Shaping a minibinder for a phosphoenolpyruvate–glycerone phosphotransferase

The target is a phosphoenolpyruvate–glycerone phosphotransferase from Bacillales, or possibly one domain of it. The binding site is a mostly helical surface where nonpolar side chains sit among polar and charged ones.

Target sequence: MTQKVGIIIVSHSFQIGEGVKVLIDQVIEDVPISLACGTEDNDIGTSIEKIQGAIEQVASDSGAIIFYDLGSAKMNAEMAIELLESSSIRIAEEIPVVEGSYIAAVESNLGKSLEEIMSSLEKIKINM

Starting binder, 64 residues: SPLLNLSPSQRRAGAAFLADYMLRLAEYRLREAGGDPDDEDPFPFSSETRRAIRADKAKALYGQ

The two are predicted to dock like this:
Amino acid sequence: MTQKVGIIIVSHSFQIGEGVKVLIDQVIEDVPISLACGTEDNDIGTSIEKIQGAIEQVASDSGAIIFYDLGSAKMNAEMAIELLESSSIRIAEEIPVVEGSYIAAVESNLGKSLEEIMSSLEKIKINM
Amino acid sequence: SPLLNLSPSQRRAGAAFLADYMLRLAEYRLREAGGDPDDEDPFPFSSETRRAIRADKAKALYGQ
């Protein structure tokens, strides 16, 4: 059975990541959403191990998309993907985490492919 | 670090706000760039996606 594209929220703050997920969950029930927020000690920062676990929670043949808040989270997300040797995980580069994760969840719930969702996300990239 | 404790009505209001914000986002970006939303549809996503966001907003407002 084909799973929907998974959503992974990587944030330096647990409260930011959980808050975004709580809002999405009010209106979308069937999209896998996981969090990788804070360091291993739940301080401000990110953890490669938490990102690896979050990928494993939601990844499927349909793939998943990582949203992040700050640049060092991107670096840790890249490393986690490489360590898992996964080709079905994409990082939403330069995309606002709240807006991006919600749009991705909407389109995943509609059954859109990883590539279709990534194409839509390009339209809300942070531009100068 | 305490978890965010929102009441059910606060969660619904936040979800409605987020859905509404997304419906307006393209208009905001068009105006920021100097364009006129009256001249073209500013919504950047498919009609199916727009309908889903509208449904999310309605769901949040009416307690589904």

Every structure and outcome here is a computed prediction, and nothing has been measured.

The binder starts with two helices against the site. From helix 1, R11 and A15 rest on the target's Q26, L18 and M22 meet its Y102, and Y21 hydrogen bonds to its E99. Helix 2 runs along the target's V27, Y102, V106, E107 and L110, while the connecting loop lays F45 against the target's I103 and I124. Each candidate makes one substitution in the template, meaning the best design so far, and is compared with it.

G14V, in helix 1, is disfavored by the calculation, so the starting design remains the template. Glycine only grazes the target's L23, whereas valine rests against it. The added contact does not explain the result, though a side chain branched so near the backbone may sit awkwardly in this helix.

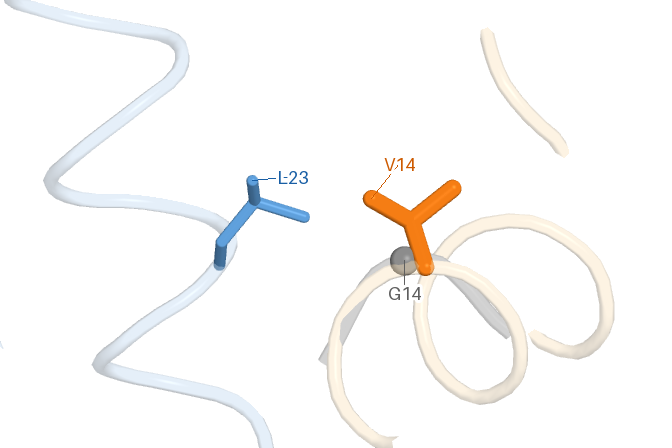
G14V beside the target's L23, with the old side chain in gray, the new one in orange and target residues in blue. In every panel, a dashed line is a polar contact in that particular model; the text counts only contacts that most of the models share.

The calculation favors F43W, in the connecting loop, and this candidate becomes the template. Phenylalanine has no consistent contact with the target, and tryptophan only brushes its K123. Farther away, the binder's K59 gains a salt bridge to the target's E29. With so little direct contact, the benefit may be indirect, perhaps from the larger ring adjusting how the loop and helices sit.

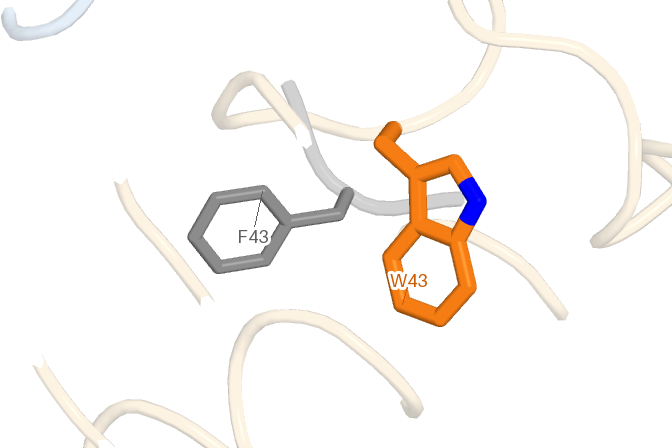
F43W, with the old binder laid onto the new pose and no target residue near enough to draw.

A60F, in helix 2, is strongly disfavored. Alanine lightly touches the target's V27, but phenylalanine finds no lasting contact at all. The binder's D56 also stops packing against the target's Y102, and the salt bridge from K59 to the target's E29 disappears. The bulky ring seems to unsettle this end of the helix, and the template keeps A60.

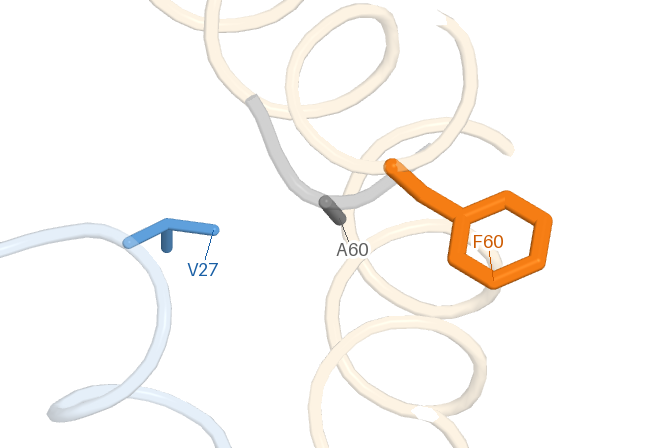
A60F with the target's V27.

With L3R, near the binder's N terminus, the calculation shows no real preference. Leucine has no stable target contact in this template, and arginine just skims the target's F14. A position so loosely engaged can plausibly take a charge at little cost or gain. Leucine stays.

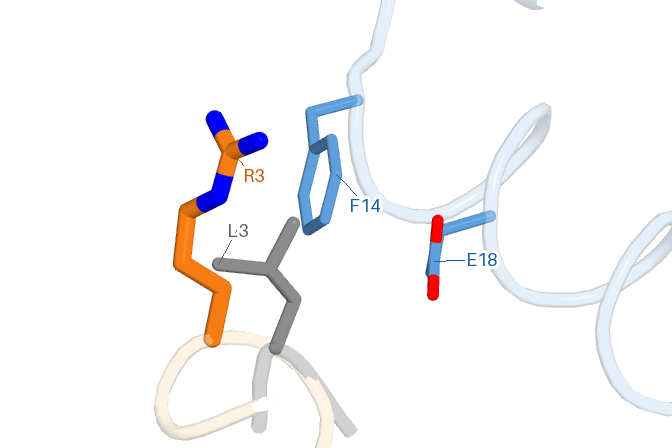
L3R with the target's F14 and E18.

M22Y, in helix 1, is heavily disfavored by the calculation and is dropped. Methionine nestles against the target's E99, Y102 and I103, while the tyrosine candidate cannot be placed on the target with confidence. There are no reliable new contacts to read, but a flexible, unbranched chain probably fits this space in a way that a rigid ring cannot.

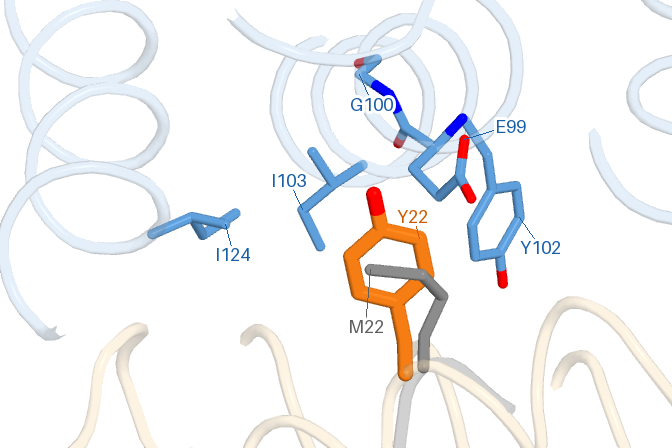
M22Y among the target's E99, G100, Y102, I103 and I124.

R11E, also in helix 1, is favored and joins W43 in the template. Arginine lies against the target's V22 and Q26. Glutamate keeps that packing and adds a hydrogen bond to Q26, whose amide is a natural donor for a carboxylate. The binder's L4 also comes to rest on the target's Q15, and L18 on its L23, suggesting that the shorter, acidic side chain lets this part of the binder settle more snugly.

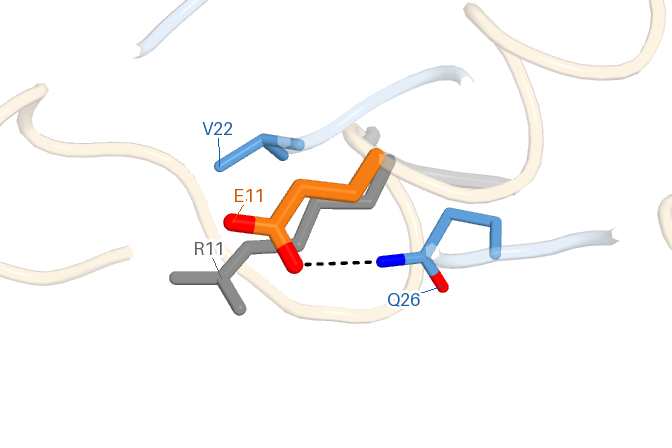
R11E with the target's V22 and Q26.

The calculation comes down hard against D56M, in helix 2. Aspartate touches the target's V27 and Y102 and hydrogen bonds to the tyrosine. Methionine gives up Y102 and lies against the target's V27, I28 and V106. The binder's L25 gains contact with the target's E99, but L4 loses the target's Q15 and L18 loses its V98. Extra nonpolar contact apparently cannot replace a well-placed polar link, so D56 is retained.

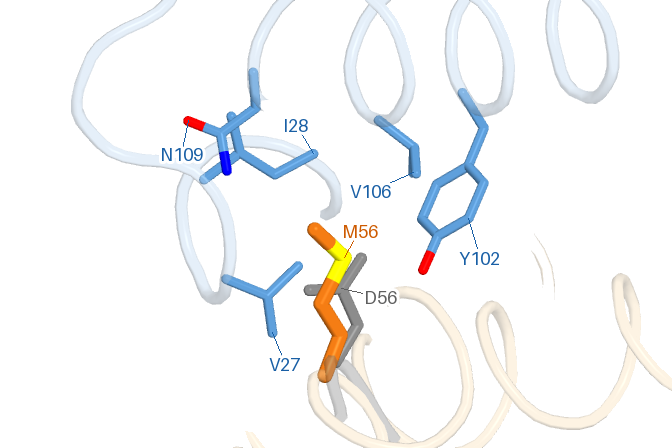
D56M among the target's V27, I28, Y102, V106 and N109.

E11Q is disfavored, leaving glutamate in the template. Glutamine is nearly the same shape, and it too packs against the target's V22 and Q26 and hydrogen bonds to Q26. The differences appear elsewhere: the binder's L3, which rests on the target's F14 in the current template, loses that contact, and L18 parts from the target's L23. A hydrogen bond alone therefore cannot explain glutamate's advantage. Its negative charge may matter, although the contacts do not show how.

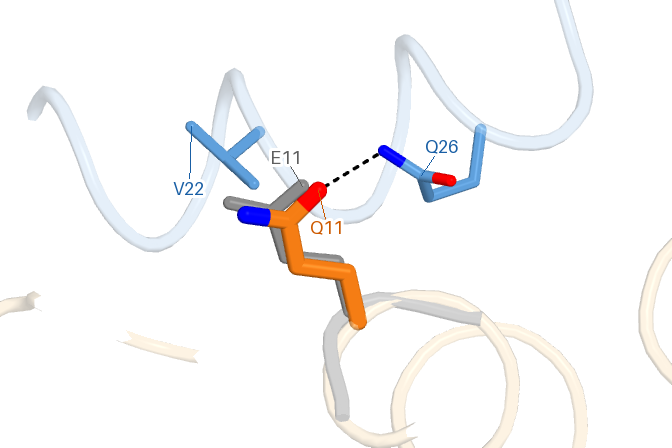
E11Q with the target's V22 and Q26.

L18D, in helix 1, is sharply disfavored by the calculation and is set aside. Leucine sits against the target's L23, V98 and Y102, and with aspartate no dependable bound arrangement emerges. A charged group in this largely nonpolar patch would have to shed water with little in return, a likely reason for the result.

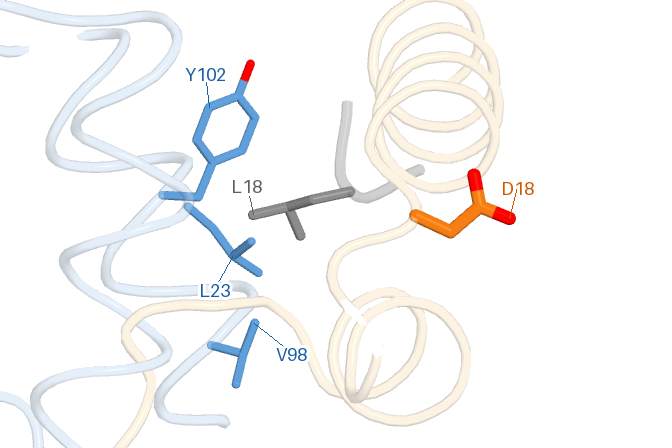
L18D laid onto the earlier design's pose, with the target's L23, V98 and Y102.

At the same position, L18F is also strongly disfavored. Phenylalanine keeps leucine's partners and adds the target's E99, while the binder's R29 gains a hydrogen bond to the backbone of the target's K125. However, L4 comes away from the target's Q15, and D56 no longer packs on its Y102. Taken with aspartate, this suggests that the spot needs both nonpolar character and a size close to that of leucine, which stays.

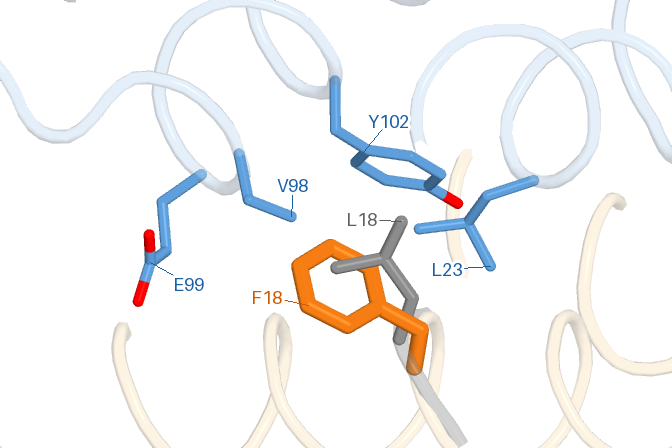
L18F among the target's L23, V98, E99 and Y102.

L25Y, farther along helix 1, is neither favored nor disfavored. Leucine hardly reaches the target's I124, and tyrosine makes fuller contact with it. There seems to be room for a ring here, but filling it brings no predicted benefit, and the template is unchanged.

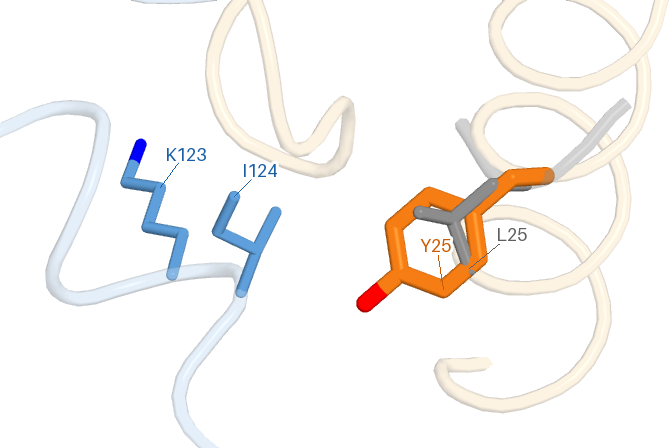
L25Y with the target's K123 and I124.

In the connecting loop, P44D is disfavored by a wide margin. Proline glances off the target's S120 and K123, whereas aspartate packs against K123 and forms a backbone hydrogen bond with it. Around the target's K112, the binder's S46 and T49 gain hydrogen bonds while E48 loses its salt bridge. These exchanges do not obviously account for so large a setback. Proline, which is kept, may matter mainly by holding the loop in shape.

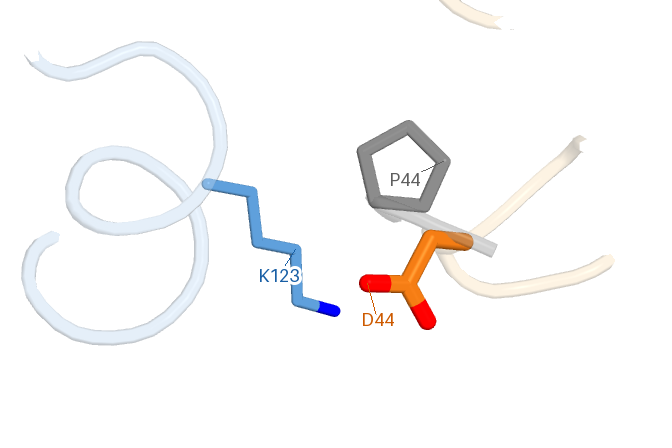
P44D with the target's K123.

The calculation disfavors I53V, in helix 2, so isoleucine stays. Both side chains lie against the target's Y102 and V106. With valine, the binder's F45 picks up the target's S120 and I124, and S46 hydrogen bonds to the target's K112, but E48 loses its salt bridge to that lysine. Valine is one carbon smaller and may simply fill the space less well.

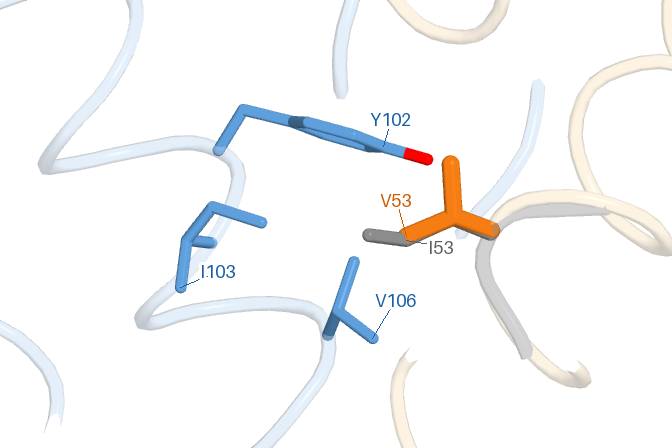
I53V with the target's Y102, I103 and V106.

L3V comes out about level with the template and is not adopted. Valine rests on the target's F14 just as leucine does, and the binder's R29 gains a hydrogen bond to the backbone of the target's K125. Together with the earlier arginine candidate, this points to a tolerant position.

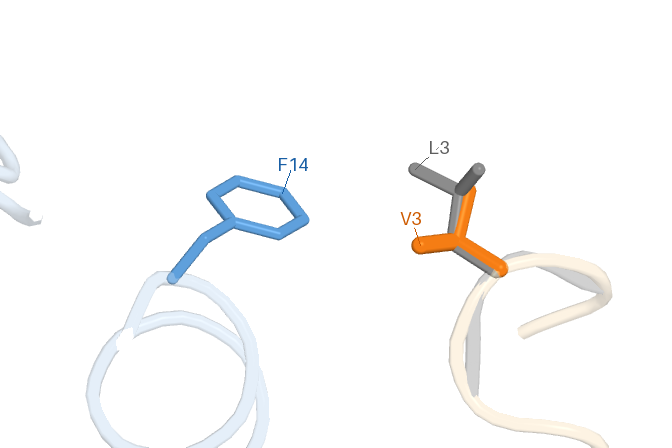
L3V with the target's F14.

A15L, in helix 1, is strongly disfavored by the calculation. Alanine sits against the target's Q26, while leucine instead reaches its L23, V27 and Y102. The binder's A19 also gains contact with that tyrosine. Meanwhile, the binder's L3, L4 and L18 lose the target's F14, E18 and L23, respectively. The larger side chain appears to make its own contacts by displacing others, and the template keeps alanine.

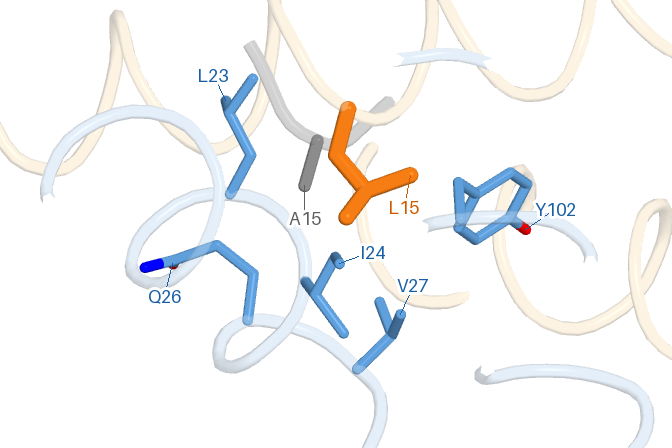
A15L among the target's L23, I24, Q26, V27 and Y102.

At the N terminus, S1T is disfavored and is not carried forward. Serine lightly brushes the target's E18 and V22, and threonine instead grazes its Q15. As with A15L, the binder's L3, L4 and L18 lose their contacts with the target's F14, E18 and L23. Even one added methyl group may be enough to shift the terminal segment.

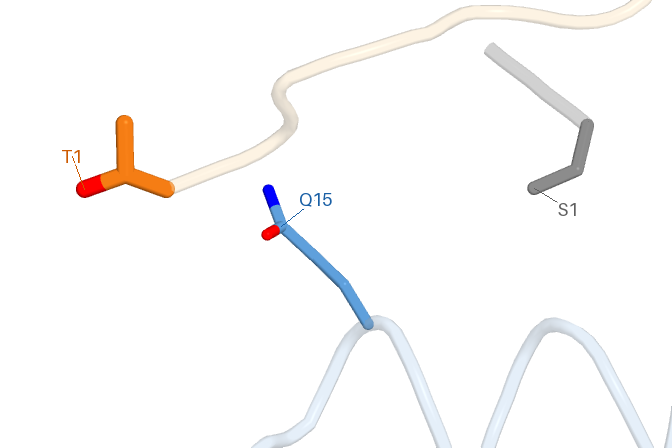
S1T, with the old binder laid onto the new pose and the target's Q15 drawn.

The calculation weighs heavily against A19E, in helix 1, and alanine stays. Its methyl group only just meets the target's Y102, and with glutamate the position of the binder on the target becomes uncertain. A longer, charged side chain probably has trouble fitting beside the tyrosine, though size and charge cannot be separated here.

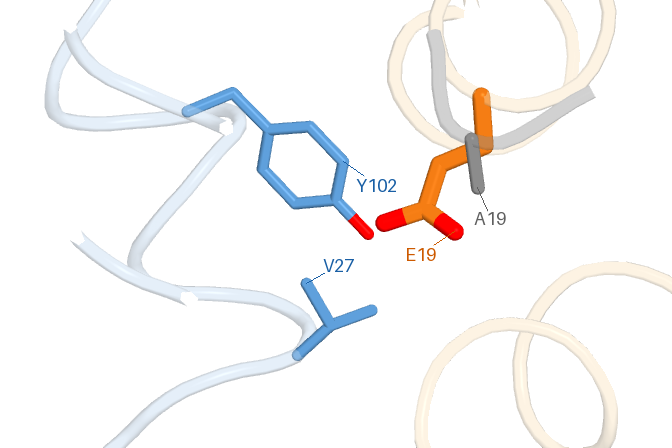
A19E laid onto the earlier design's pose, with the target's V27 and Y102.

F45M, in the connecting loop, makes little difference to the calculation, so the template keeps phenylalanine. Either side chain packs against the target's I103, suggesting that this contact does not require a ring. The binder's T49 gains a hydrogen bond to the target's K112, E48 loses its salt bridge there, and L18 loses the target's V98. That salt bridge can evidently go without a clear penalty, so its loss alone is unlikely to explain P44D or I53V.

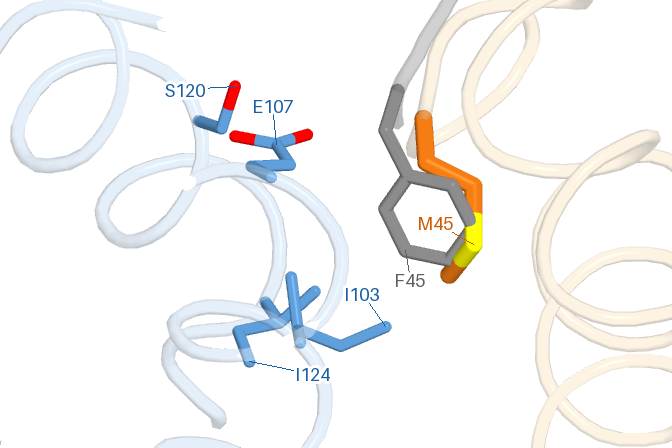
F45M among the target's I103, E107, S120 and I124.

The best design overall carries F43W and R11E. The calculation strongly favors it over the starting binder and models its interface with confidence.

Final binder: SPLLNLSPSQERAGAAFLADYMLRLAEYRLREAGGDPDDEDPWPFSSETRRAIRADKAKALYGQ

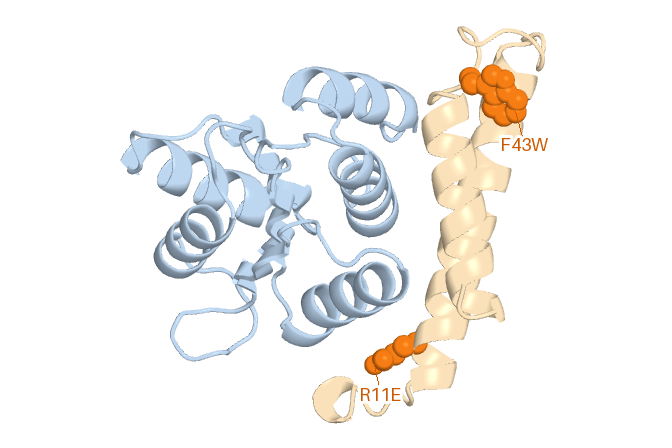
The whole final complex, with the target in pale blue, the binder in pale orange and the F43W and R11E side chains as orange spheres.

For this target, the predictions favor a closely fitted nonpolar core around its Y102. That means leucine at binder position 18, against the target's L23, V98 and Y102; methionine at 22, against its E99, Y102 and I103; and isoleucine at 53, against its Y102 and V106. In the loop, either phenylalanine or methionine at 45 can cover the target's I103.

Around that core, they favor glutamate at binder position 11, facing the target's Q26, and aspartate at 56, hydrogen bonded to its Y102. The final model also links the binder's Y21, T49, E48 and K59 to the target's E99, E107, K112 and E29, respectively, though these binder positions are untested. Tryptophan at 43 and proline at 44 are preferred despite little direct contact, while positions 3 and 25 accept the alternatives tried.

The predictions argue against enlarging the binder's small residues at 1, 14, 15, 19 and 60, putting aromatic rings at 18 or 22, introducing acids at 18 or 19, trimming I53, or trading D56 for a nonpolar chain. On this surface, they tend to reward an added contact only when the rest of the interface stays seated.